Client: A methionine in a helix, flanked by asparagine and valine, marks the site of interest on my target, a bacterial SCP2 domain-containing protein.

The target sequence: MADQLVYLSAEWRDEAEKRLKAELEPEKMKRITSSMSNIYTQCPDGKDRYLFFGFRDGRLETLSVGEGEPPEAEFRITGAYDTFARISRAELGSQRALMTGKLKLKGNMVKALKLASIADRLNKVLSTIPASY

The starting nanobody: DVQLVESGGGLVQAGGSLRLSCAASGFTFSNYNMYWGRQAPGKGREWVSGIDYYDGGTAYASSVKGRFTISRDNAKNTLYLQMNNLKPEDTALYYCAKQDFGGPEPEFYWGQGTQVTVSS

Modelled complex:
Amino acid sequence: MADQLVYLSAEWRDEAEKRLKAELEPEKMKRITSSMSNIYTQCPDGKDRYLFFGFRDGRLETLSVGEGEPPEAEFRITGAYDTFARISRAELGSQRALMTGKLKLKGNMVKALKLASIADRLNKVLSTIPASY
Amino acid sequence: DVQLVESGGGLVQAGGSLRLSCAASGFTFSNYNMYWGRQAPGKGREWVSGIDYYDGGTAYASSVKGRFTISRDNAKNTLYLQMNNLKPEDTALYYCAKQDFGGPEPEFYWGQGTQVTVSS
């Protein structure tokens, strides 16, 4: 049946982009123009990785994965791979992860709180991807 | 050195209102984002509201948006939370918090809290 995609692989990124572009509605994304880089530590292969999202007018404009220095973003969020994986599976909320210190945010926390529903909506879509971790 | 002292809690019937205050000292209040959080019995602490120090922008948890209003008075070093249309699920210990921008991780300094109890 559906094969599982390796989380943060090129194939996962392609499927994530497809689903996000198809399923996110600009109005429910509050027509944001913003960006964030998730910086993954303690990845299974020992390399730090990033996942970058760029939004324009509520629509996903850019989705990229990579190693090393991420693209500049309005918000930079750092955490362990496992923490991000649980968030991507909708098993842990991003606000709770920030509040408990499992994620570290570089950026304006008041503005991040305004965007929390957007982050939850994004992660709900990602949770539909059959993925291996 | 940093002190945050909440007050204004109490017992109130559903539909009622309360205004919480947080008296701040030990830092330059006007230079910091300020927040309210709460913790209900048997639940973890949750964010309620925040206010940006430089442009006064505000944010609210979805459960309180439209009912609660955060504000600050920089001249009095005081943070406020106006709570209207209170519901039993708003019952919690309410904390004031200061965001620290220094260091390798975000840190929050929390006050001791003020109890809000909403009866049905």

Consultant: Every structure and binding outcome here is a prediction, with no measurement behind it. Numbering runs sequentially along each chain, not by an antibody scheme. Substitutions are always in the binder, and each variant is compared with the parent sequence, the best design so far.

Client: How do you rate Q99E with P106I, both in CDR3?

Consultant: Negative for predicted affinity. The loop gains an acid and trades a rigid proline for a branched hydrophobe. Neither the starting design nor this variant has a reliable pose, so contacts cannot explain the drop.

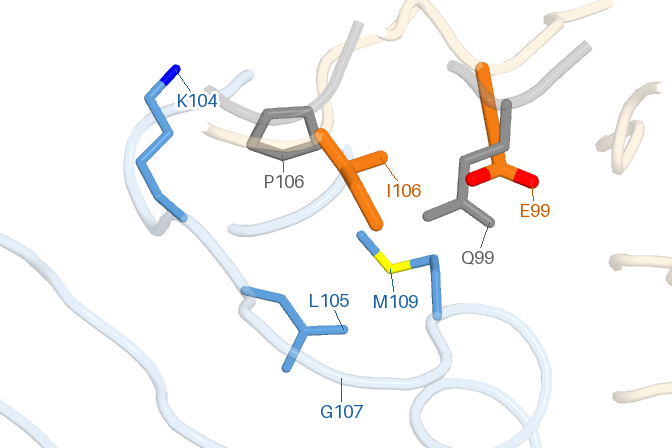
P106I and Q99E with target K104, L105, G107 and M109; old side chains are gray, new ones orange and target residues blue. These views use one predicted model apiece and draw its polar contacts as dashes; some don't hold up in repeat predictions, and the text doesn't count them.

Client: Would D52N in CDR2, with G102F and E105L in CDR3, raise or lower binding?

Consultant: Lower it, by prediction. Two acids disappear and CDR3 becomes bulkier and greasier, but no clear binding mode emerges.

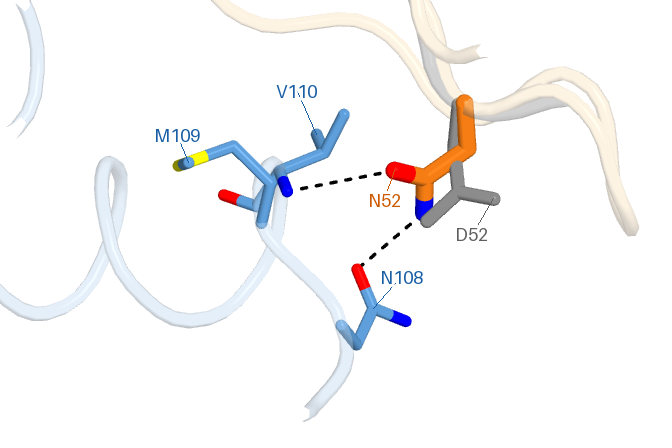
D52N, binders superposed, with target N108, M109 and V110.

Client: What is your verdict on Q99E alone?

Consultant: Unfavourable; modelled binding goes down. Glutamate keeps roughly the shape of glutamine, so the charge may be responsible, though the docking remains uncertain.

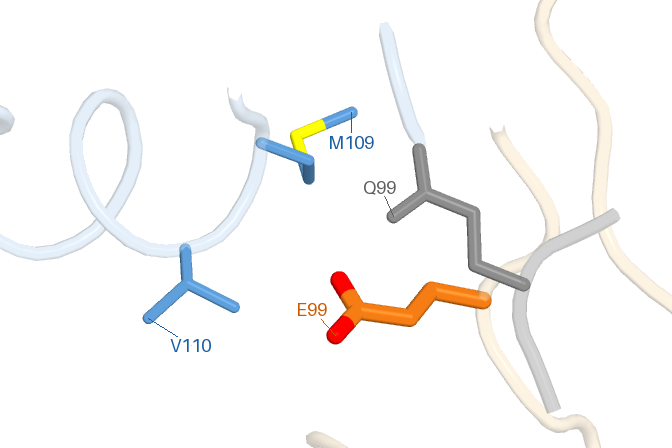
Q99E with target M109 and V110.

Client: Do N33M and I51F improve complementarity?

Consultant: No, computed binding worsens. Both add hydrophobic bulk, in CDR1 and CDR2 respectively, without settling the binder onto a site.

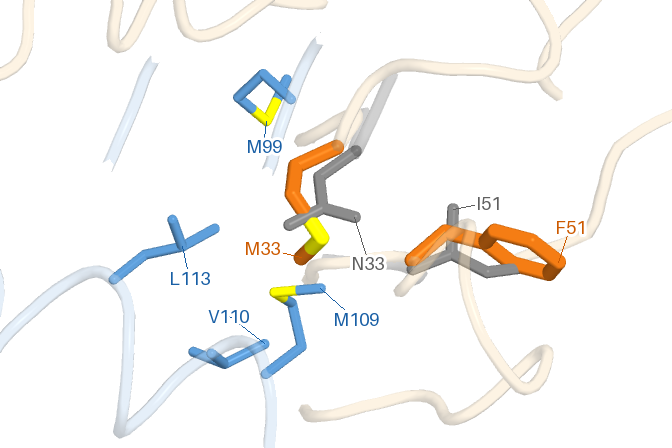
N33M and I51F, binders superposed, with target M99, M109, V110 and L113.

Client: Is I51T with A59G positive, negative or null?

Consultant: Negative, the prediction says. Both trim nonpolar surface from CDR2, and glycine may loosen the backbone, but there are no trustworthy contacts to compare.

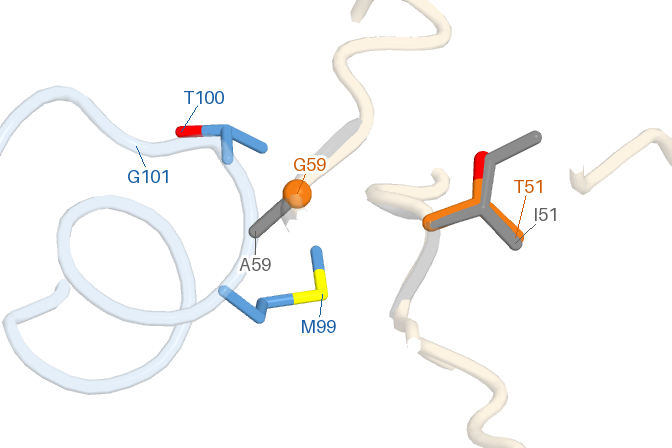
A59G and I51T, binders superposed, with target M99, T100 and G101.

Client: Which way would G57I move binding?

Consultant: It is expected to fall. Isoleucine might restrict a CDR2 turn that glycine permits, although that is conjecture without a dependable pose.

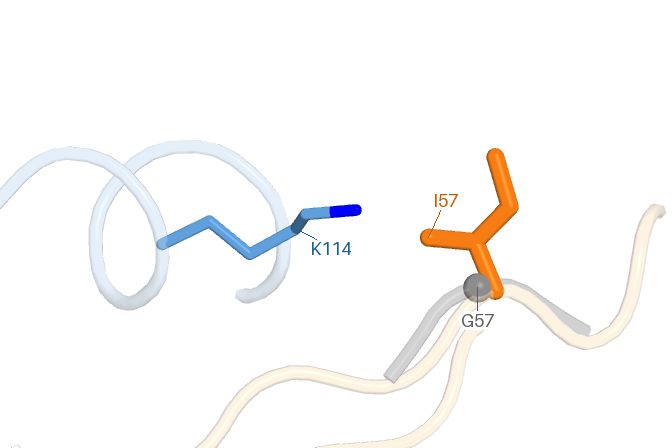
G57I with target K114.

Client: How do you judge G50Y, G57W and P106L together?

Consultant: Unfavourable for predicted binding. CDR2 gains two large aromatics and CDR3 a leucine. The binder's placement stays unresolved, and no single substitution can be blamed.

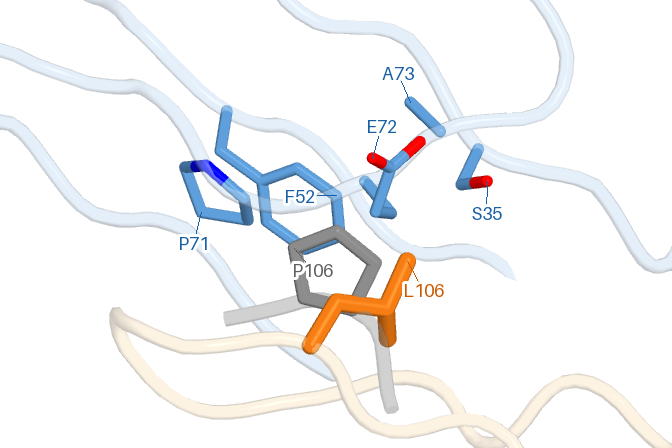
P106L, binders superposed, with target S35, F52, P71, E72 and A73.

Client: Does D52N with P104I make a better fit?

Consultant: No, modelled binding weakens. The pair neutralizes a CDR2 acid and removes a CDR3 proline, again leaving no credible interface to interpret.

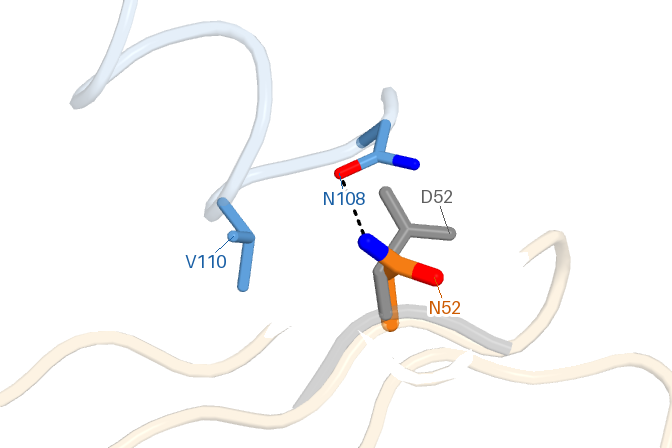
D52N, binders superposed, with target N108 and V110.

Client: How would you rate N33L, D52F and T58Q?

Consultant: Negative for computed affinity. Two polar side chains in CDR1 and CDR2 turn hydrophobic, and a threonine becomes a longer amide. The pose is too uncertain to say why that hurts.

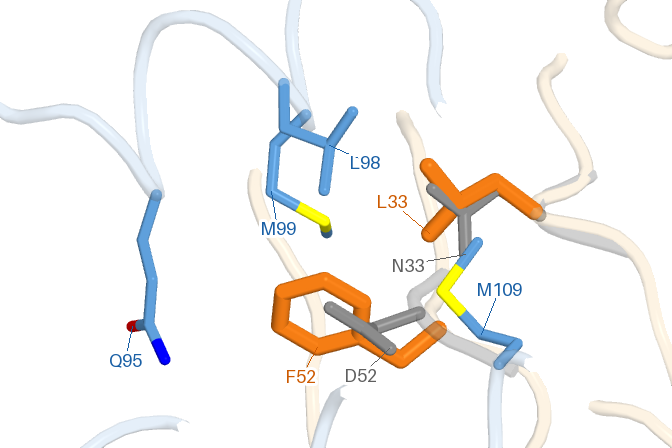
D52F and N33L, binders superposed, with target Q95, L98, M99 and M109.

Client: Would Q99E, E105G and P106I together raise or lower binding?

Consultant: Raise it greatly, by prediction, and this becomes the parent sequence. A credible pose now appears, with the backbone of binder I106 hydrogen-bonded to that of L105, in a target strand. Proline lacks an amide hydrogen, so replacing it could help such pairing. Binder E99 only grazes target M109, and G105 brushes target K104 and L105.

Q99E with P106I fares worse without E105G, so the glycine makes the difference in this combination. Perhaps its small size and flexibility let the loop lie against the strand. Whether it would suffice alone is unknown.

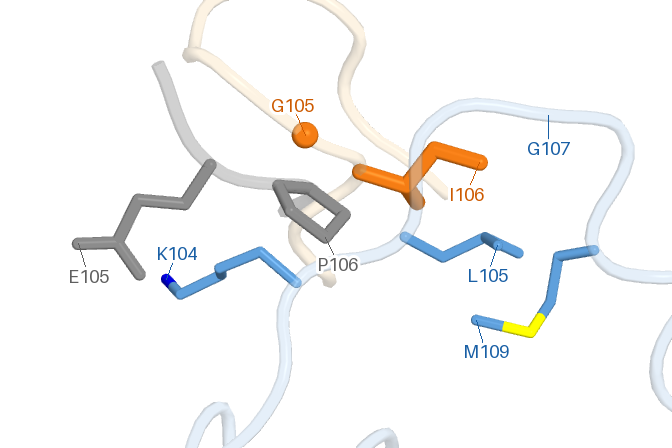
P106I and E105G with target K104, L105, G107 and M109.

Client: What verdict does D52Y get?

Consultant: Strongly unfavourable; predicted binding drops sharply. In the parent sequence, this CDR2 aspartate hydrogen-bonds to target N108 and rests against V110. With tyrosine the pose is no longer reliable, plausibly because the ring is too large to reproduce that short polar contact.

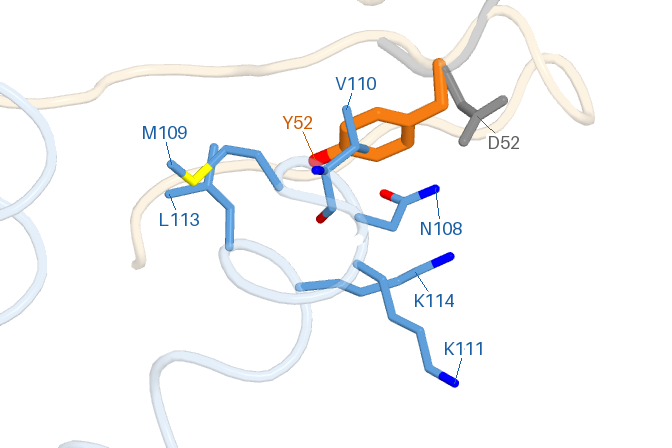
D52Y, binders superposed, with target N108, M109, V110 and their neighbours.

Client: Does G57S improve complementarity?

Consultant: Yes, modelled binding improves, and the serine is carried forward. Glycine here in CDR2 just reaches target V110, while serine lightly touches both V110 and K114. A small hydroxyl may suit a spot beside a lysine, but such faint contacts hardly explain the gain.

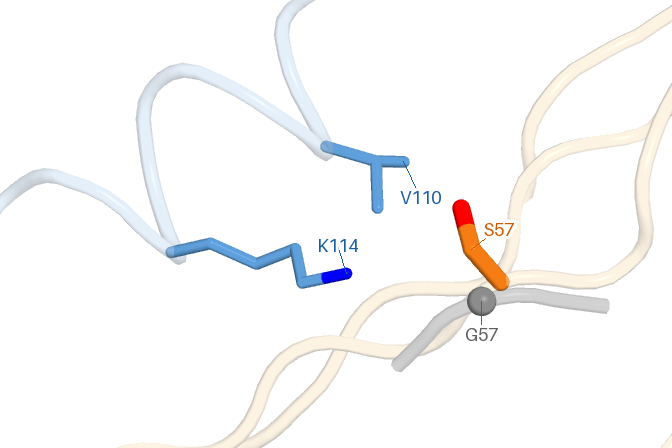
G57S with target V110 and K114.

Client: Positive, negative or null for N33R with P104A?

Consultant: Positive for predicted affinity, so both join the parent sequence. In CDR1, N33 sits against target V110. Arginine keeps that contact and also lies against and hydrogen-bonds to target N108, as suits a long side chain with a polar tip. In CDR3, P104 meets target T78 and K104, whereas alanine keeps only K104. The new hydrogen bond is an appealing explanation, but this variant cannot divide the credit.

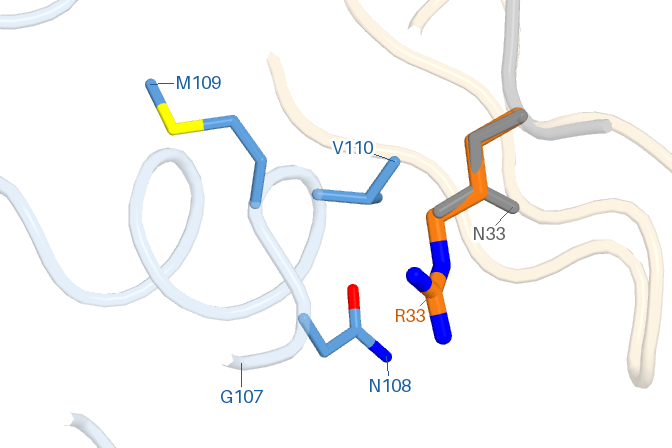
N33R with target G107, N108, M109 and V110.

Client: Would the reversion A104P raise or lower binding?

Consultant: It is expected to lower it greatly, so alanine stays. Binder A104 leans on target K104, while the proline variant has no dependable pose. Proline is compatible with docking in the earlier N33 designs, so its cost seems to depend on context. Alongside R33, the loop may need a shape that proline resists.

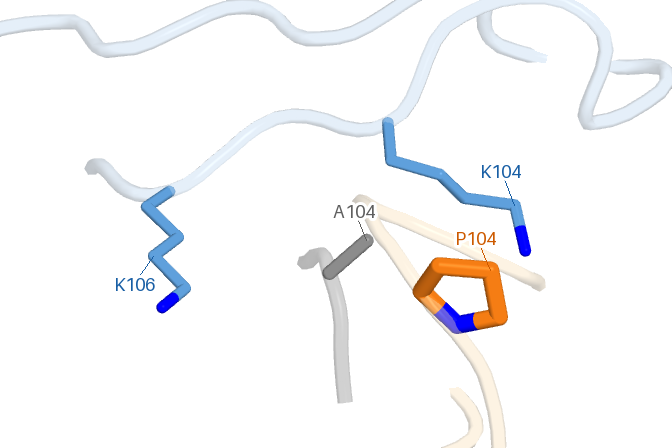
A104P, binders superposed, with target K104 and K106.

Client: And your verdict on Y35W with S57I?

Consultant: Very unfavourable; computed binding falls steeply. In CDR1, Y35 nestles against target M109, V110 and L113, while binder S57 skims target V110 and K114. With both enlarged, the pose becomes uncertain. Tryptophan may overfill the hydrophobic patch, but isoleucine at 57 also fares poorly in the starting design, so either could be responsible.

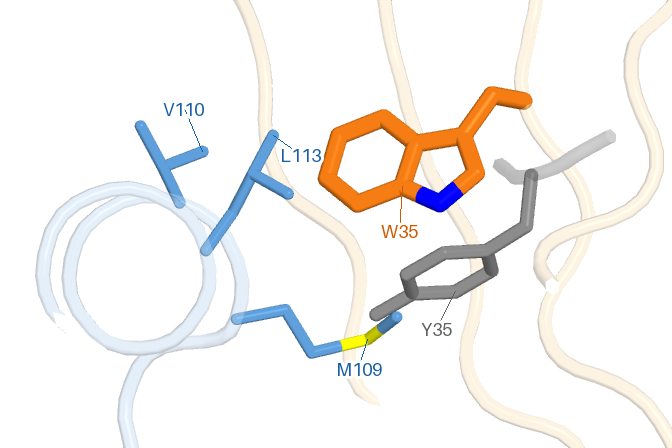
Y35W with target M109, V110 and L113.

Client: Which design comes out best overall?

Consultant: The one carrying N33R, G57S, Q99E, P104A, E105G and P106I. Its predicted binding is far better than the starting design's, though confidence in its interface is only moderate.

Its sequence: DVQLVESGGGLVQAGGSLRLSCAASGFTFSNYRMYWGRQAPGKGREWVSGIDYYDGSTAYASSVKGRFTISRDNAKNTLYLQMNNLKPEDTALYYCAKEDFGGAGIEFYWGQGTQVTVSS

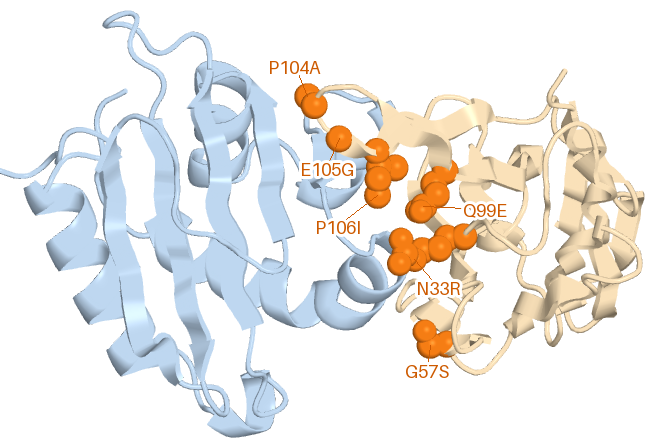
The whole final complex, with the target pale blue, the binder pale orange and side chains that differ from the start as orange spheres.

Client: What does this target want from a binder?

Consultant: The predictions favor aromatic cover for its hydrophobic helical surface. Binder Y35 covers target M109, V110 and L113, and binder F108 also meets M109. The framework contributes too: W47 lies against target Q95, M99, M109 and L113 and hydrogen-bonds to the Q95 backbone, while binder R45 and W110 contact M99. The small binder A59 fits against target V110, L113 and K114.

Beside that patch, they favor hydrogen-bond partners for the target's loop residue N108, here a long arginine at binder position 33 and a short aspartate at 52. At the edge, serine is preferred to glycine at binder 57.

Along the target strand, they favor a CDR3 with small residues at 104 and 105, followed by I106 pairing its backbone with target L105, and E107 forming a salt bridge with target K104.

They argue against tyrosine at binder 52, proline at 104 alongside R33, and enlarging 35 and 57 together. Combinations also matter: Q99E with P106I is predicted to weaken binding as a pair, yet to strengthen it greatly when E105G accompanies them.